Client: The surface my nanobody covers combines a strand edge with neighbouring helices on a DUF5659 domain-containing protein from Clostridia.

The target is: MREYRTKSINIATVLLTQGVKLKRVEGDREKYFVFEDTEDRPKIIQDFINKELKVNINDFLNNQKNLKNLIFS

The starting nanobody is: EVQLAESGGGLVEPGGSLRLSCAASGRTSGIQLYGWGRQAPGKQRELVATISDDGSTDYVDSVKGRFTISRDNAKNTVYLQMNSLKPEDTAVYYCNALYPTTRGGFRTSWGQGTQVTVSS

Consultant: Binder loops CDR1 and CDR2 lie along target residues K21 to E26, while CDR3 meets the helix carrying target N63 and N66. Numbering is sequential along each chain, not an antibody scheme. All structures and outcomes here are computed, not measured.

Client: What does D54E in CDR2 do?

Consultant: Predicted binding is unchanged. The longer acid trades a salt bridge with target K23 for one with K21, but approaches the target's negative E36. Binder S56 gains a hydrogen bond to target R24. These effects may cancel, and the start remains our template, the best design so far.

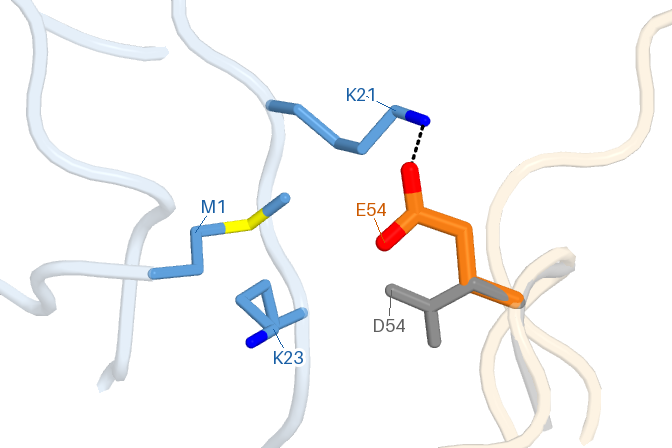
D54E near target M1, K21 and K23, with the old side chain gray, the new one orange and target residues blue. Each close-up shows one of several predicted models, with close polar atoms joined by dashes; the text follows the consensus of the predictions, so the two can differ.

Client: And T108Y, in CDR3?

Consultant: It scores far below the template. Threonine hydrogen-bonds with target N66 and rests against N66 and L70. Tyrosine may be too bulky, though the design has no reliable pose to confirm that.

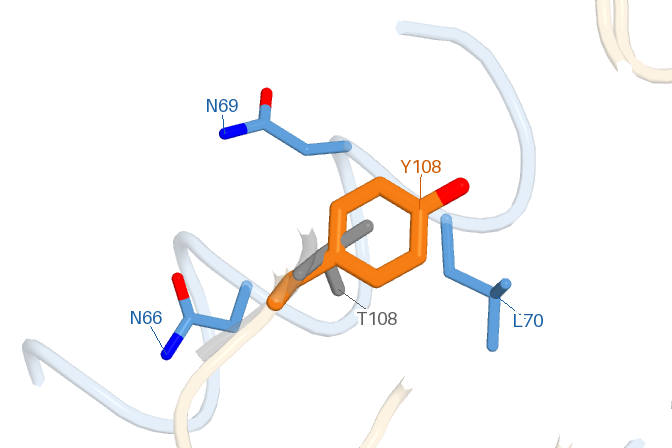
T108Y beside target N66, N69 and L70.

Client: What about G104E in the same loop?

Consultant: It is predicted to be harmful. The glycine backbone hydrogen-bonds to target N63. Glutamate's placement is uncertain, but its charge might be unwelcome near target D59.

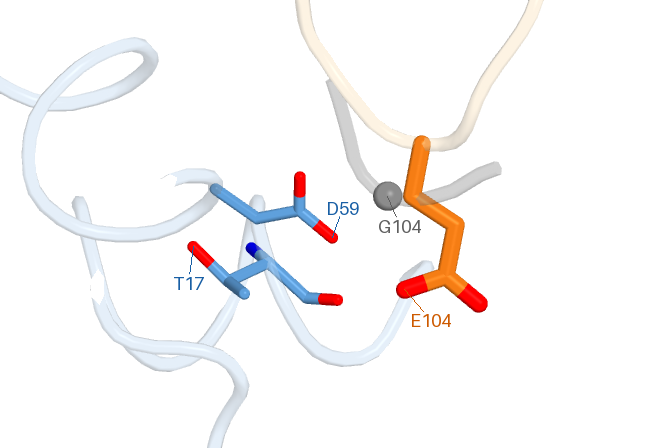
G104E with target T17 and D59.

Client: How does S56P in CDR2 fare?

Consultant: Predicted binding is sharply reduced. Serine only grazes target K23 and R24, and the new contacts are unclear. Proline restricts the backbone and removes its amide hydrogen, so it may distort the loop.

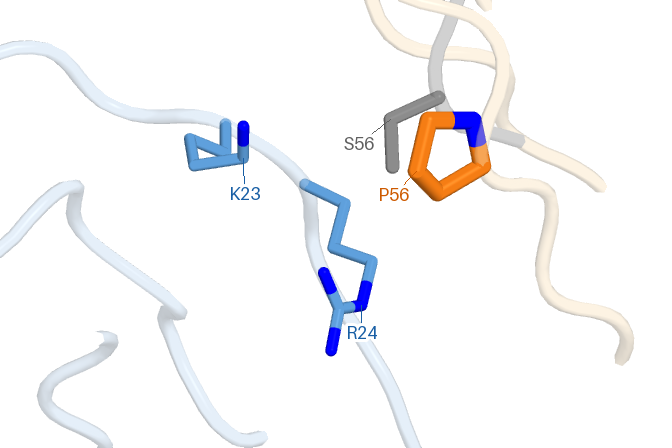
S56P near target K23 and R24.

Client: And F106M in CDR3?

Consultant: It underperforms in silico. Phenylalanine lies against target L16 and N63, while its backbone bonds to N62, N63 and N66. Methionine cannot be placed confidently; a flexible chain may anchor this segment less well than a ring.

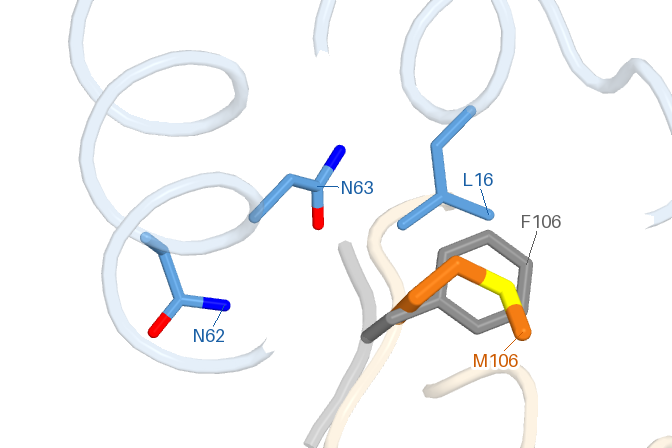
F106M among target L16, N62 and N63.

Client: What happens with T108G?

Consultant: It is predicted to weaken binding greatly. No dependable pose emerges, but glycine has no side chain to replace threonine's against target N66 and L70, and may also loosen the loop.

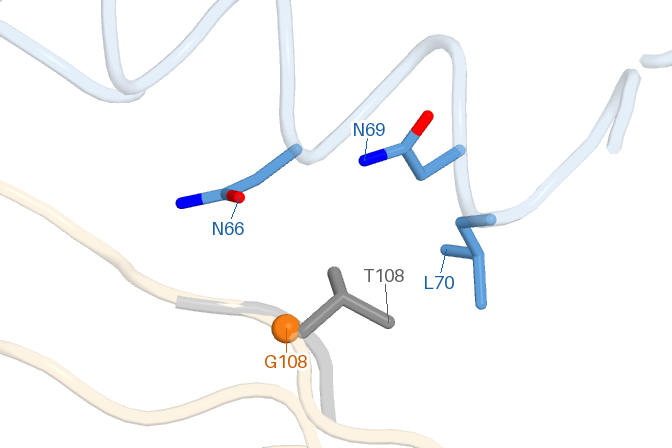
T108G facing target N66, N69 and L70.

Client: What about R103W, also in CDR3?

Consultant: Predicted binding is reduced. Arginine has only a light contact with target D59, and tryptophan's placement is uncertain, so the contacts do not explain the drop. Losing a positive charge near that acid may contribute.

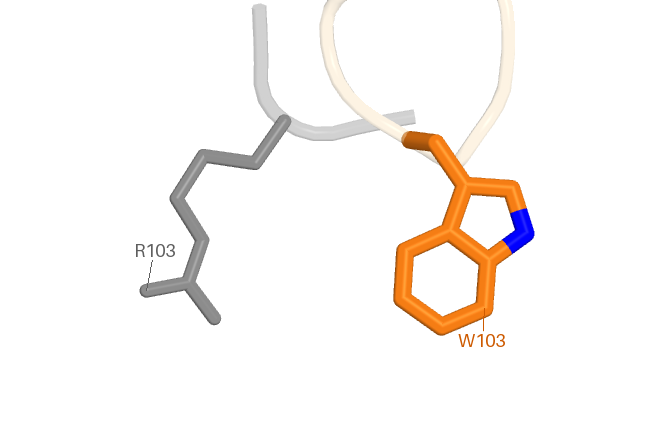
R103W, with no target residue near enough to be shown.

Client: And T108D?

Consultant: That design scores far below the template, with uncertain geometry. Aspartate is near threonine in size, so the cost may come from burying a charge beside target L70.

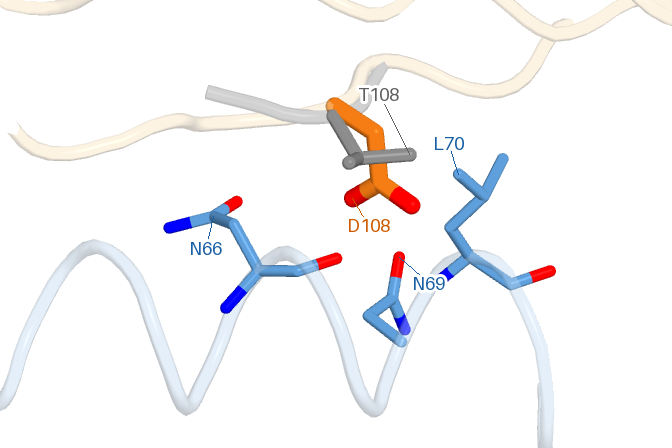
T108D laid onto the earlier design's pose, with target N66, N69 and L70.

Client: What does G104S do?

Consultant: Predicted binding is improved. Serine keeps the backbone bond to target N63, touches T17 and hydrogen-bonds to D59. Binder T102 and G105 also gain bonds to target D59. A small hydroxyl donor plausibly suits that acid where glutamate does not. This design becomes the template.

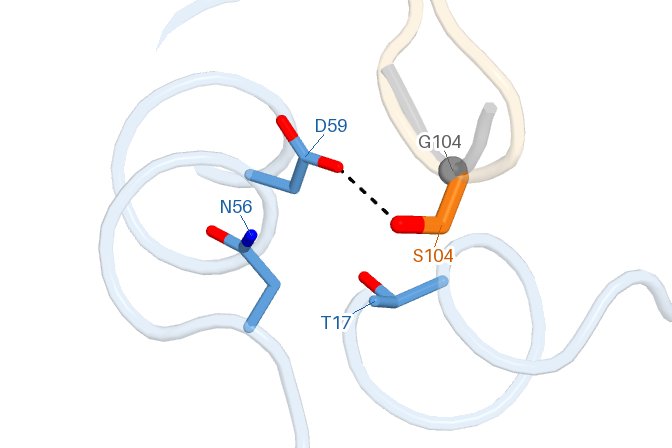
G104S near target T17, N56 and D59.

Client: How about D58G in CDR2?

Consultant: It scores far above the template and is carried forward. Aspartate presses against target R24 and E26, close to the latter's negative charge, whereas glycine hardly meets the strand. Binder T50 gains packing and a hydrogen bond with target V25, and binder L47 reaches target I71, although binder V60 and D61 each lose a contact with target D28. Removing repulsion and bulk probably lets the surfaces settle together.

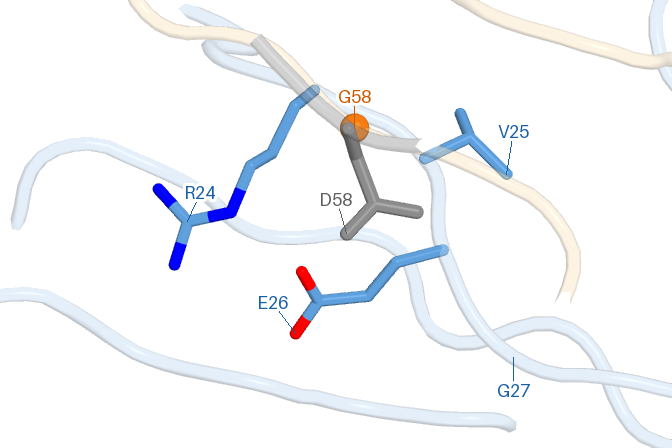
D58G along target R24, V25, E26 and G27.

Client: And T102Y in CDR3?

Consultant: It is predicted to be harmless, without earning a place in the template. Tyrosine gives up threonine's hydrogen bond to target D59 and merely brushes it. Binder G105 also loses its bond to that acid, but binder S104 gains contacts there, perhaps compensating.

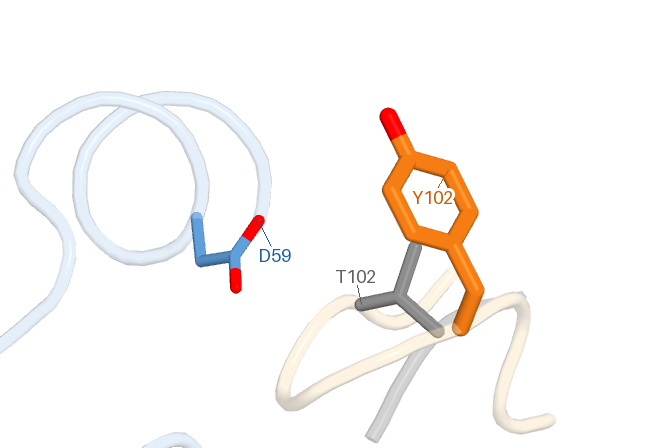
T102Y beside target D59.

Client: What about G58I?

Consultant: Predicted binding is greatly reduced. Glycine just skims target R24, V25 and E26, and isoleucine yields no trustworthy pose. Since isoleucine is uncharged, this suggests that space or backbone freedom matters here too.

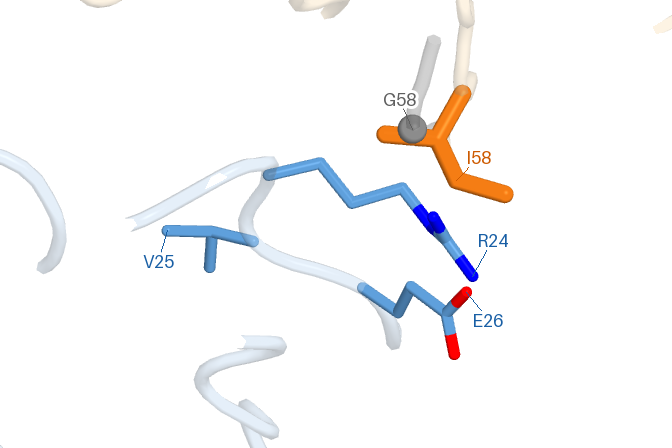
G58I next to target R24, V25 and E26.

Client: How does T108L fare?

Consultant: It is predicted to strengthen binding greatly, giving a new template. Leucine gives up the hydrogen bonds with target N66 but nestles against N66, N69 and L70. Binder W110 loses its contacts with target N69 and L70, while binder L47 and D61 gain packing on target K31 and G27, respectively. Nonpolar fit seems to outweigh the lost bonds.

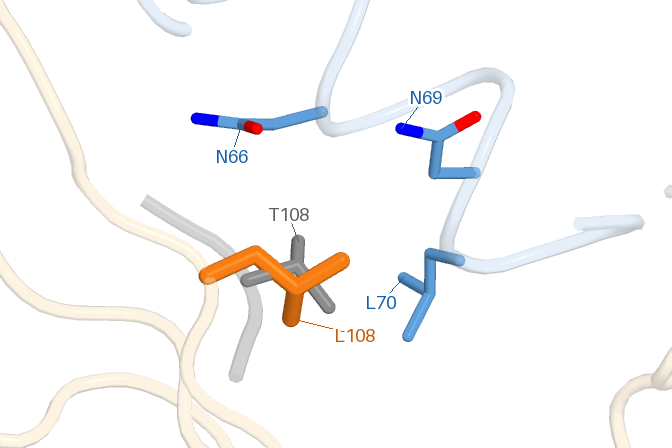
T108L with target N66, N69 and L70.

Client: And T57N in CDR2?

Consultant: It scores level with the template, so threonine stays. Both residues have only glancing contact with target R24 and E26, probably leaving little to gain or lose.

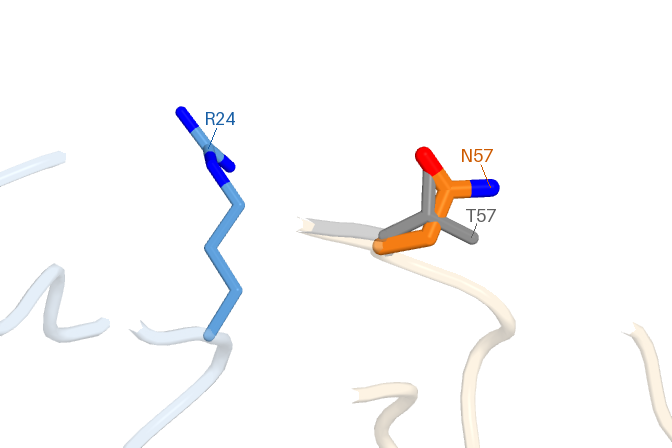
T57N near target R24.

Client: What does L108Y do?

Consultant: It underperforms badly in silico. Tyrosine still meets target N66, N69 and L70, but binder framework residues R45, E46 and L47 lose contacts with target S73, F72 and I71, respectively. The larger ring may shift the target's tail away from the framework.

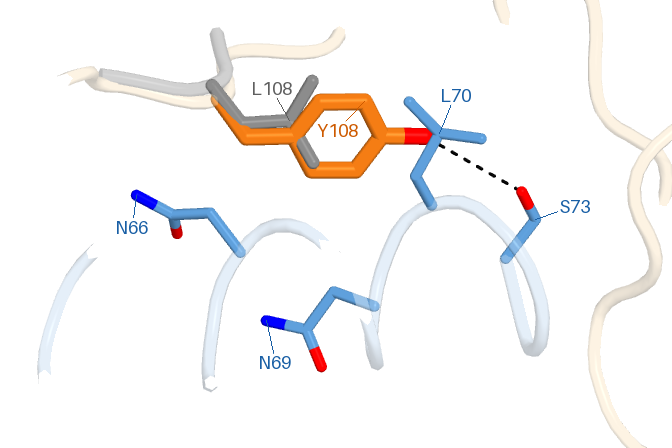
L108Y among target N66, N69, L70 and S73.

Client: How about Y59F in CDR2?

Consultant: Predicted binding is unchanged, and the template keeps tyrosine. Either residue forms a backbone-to-backbone hydrogen bond with target G27, which needs no ring hydroxyl.

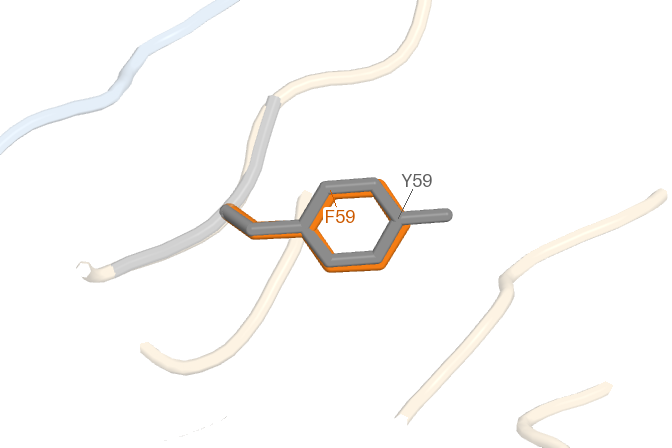
Y59F, with no target residue close enough to be drawn.

Client: And T50R in that loop?

Consultant: It is predicted to be very harmful. Threonine sits against target V25 and hydrogen-bonds to its backbone. Arginine's contacts are unresolved, but a long, charged side chain probably cannot fit that close approach.

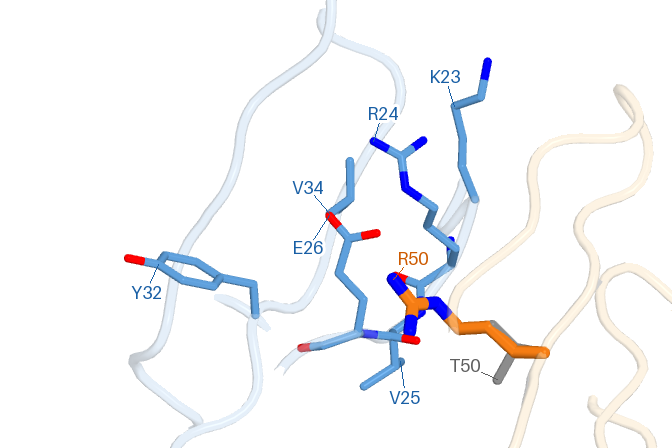
T50R laid onto the earlier design's pose, with target K23 to E26, Y32 and V34.

Client: What about Q32I in CDR1?

Consultant: It scores about the same as the template and is not kept. Glutamine touches target K21 and bonds to the L22 backbone; isoleucine only grazes L16 and L22. Binder L33 loses its packing on target L22, while binder S52 gains a bond to the target K23 backbone, possibly offsetting the losses.

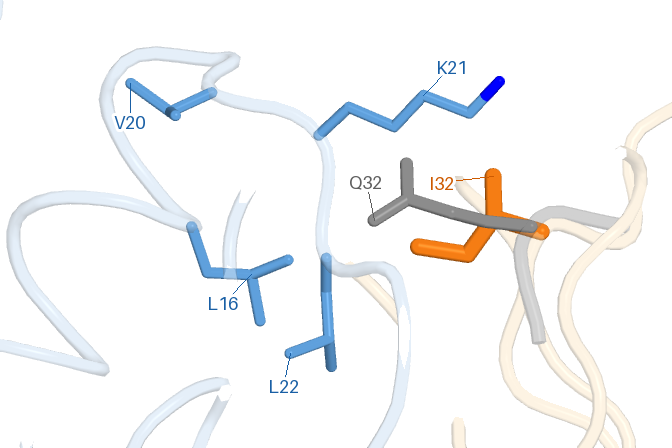
Q32I near target L16, V20, K21 and L22.

Client: Which design is best overall?

Consultant: The one combining D58G, G104S and T108L. It scores far above the start, with a confidently predicted interface.

Its sequence is: EVQLAESGGGLVEPGGSLRLSCAASGRTSGIQLYGWGRQAPGKQRELVATISDDGSTGYVDSVKGRFTISRDNAKNTVYLQMNSLKPEDTAVYYCNALYPTTRSGFRLSWGQGTQVTVSS

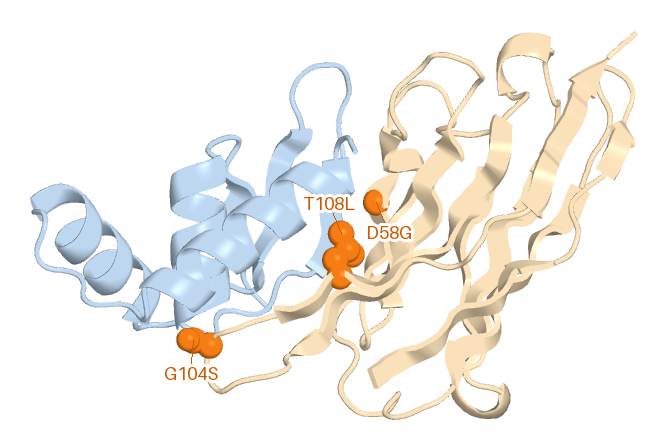
The final complex, with the target pale blue, the binder pale orange and side chains that differ from the start as orange spheres.

Client: So what does this target want from a binder?

Consultant: Against the helices, the predictions favor a small hydrogen-bond donor at binder position 104 for target D59, phenylalanine at 106 for target L16 and N63, and leucine at 108 for target N66, N69 and L70. Along the strand, they favor glycine at binder 58 and a compact threonine at 50 against target V25.

In the modelled complex, binder D53 and D54 pair with target K21 and K23, and framework residues 44 to 47 hold the target's tail. Binder positions 32, 54, 57, 59 and 102 each tolerate the one change tried.

The predictions argue against acids at binder 58, 104 and 108, bulk at 50 and 58, proline at 56, tryptophan at 103 and methionine at 106. At 108, they favor a medium-sized nonpolar side chain, avoiding both glycine's empty space and tyrosine's large ring.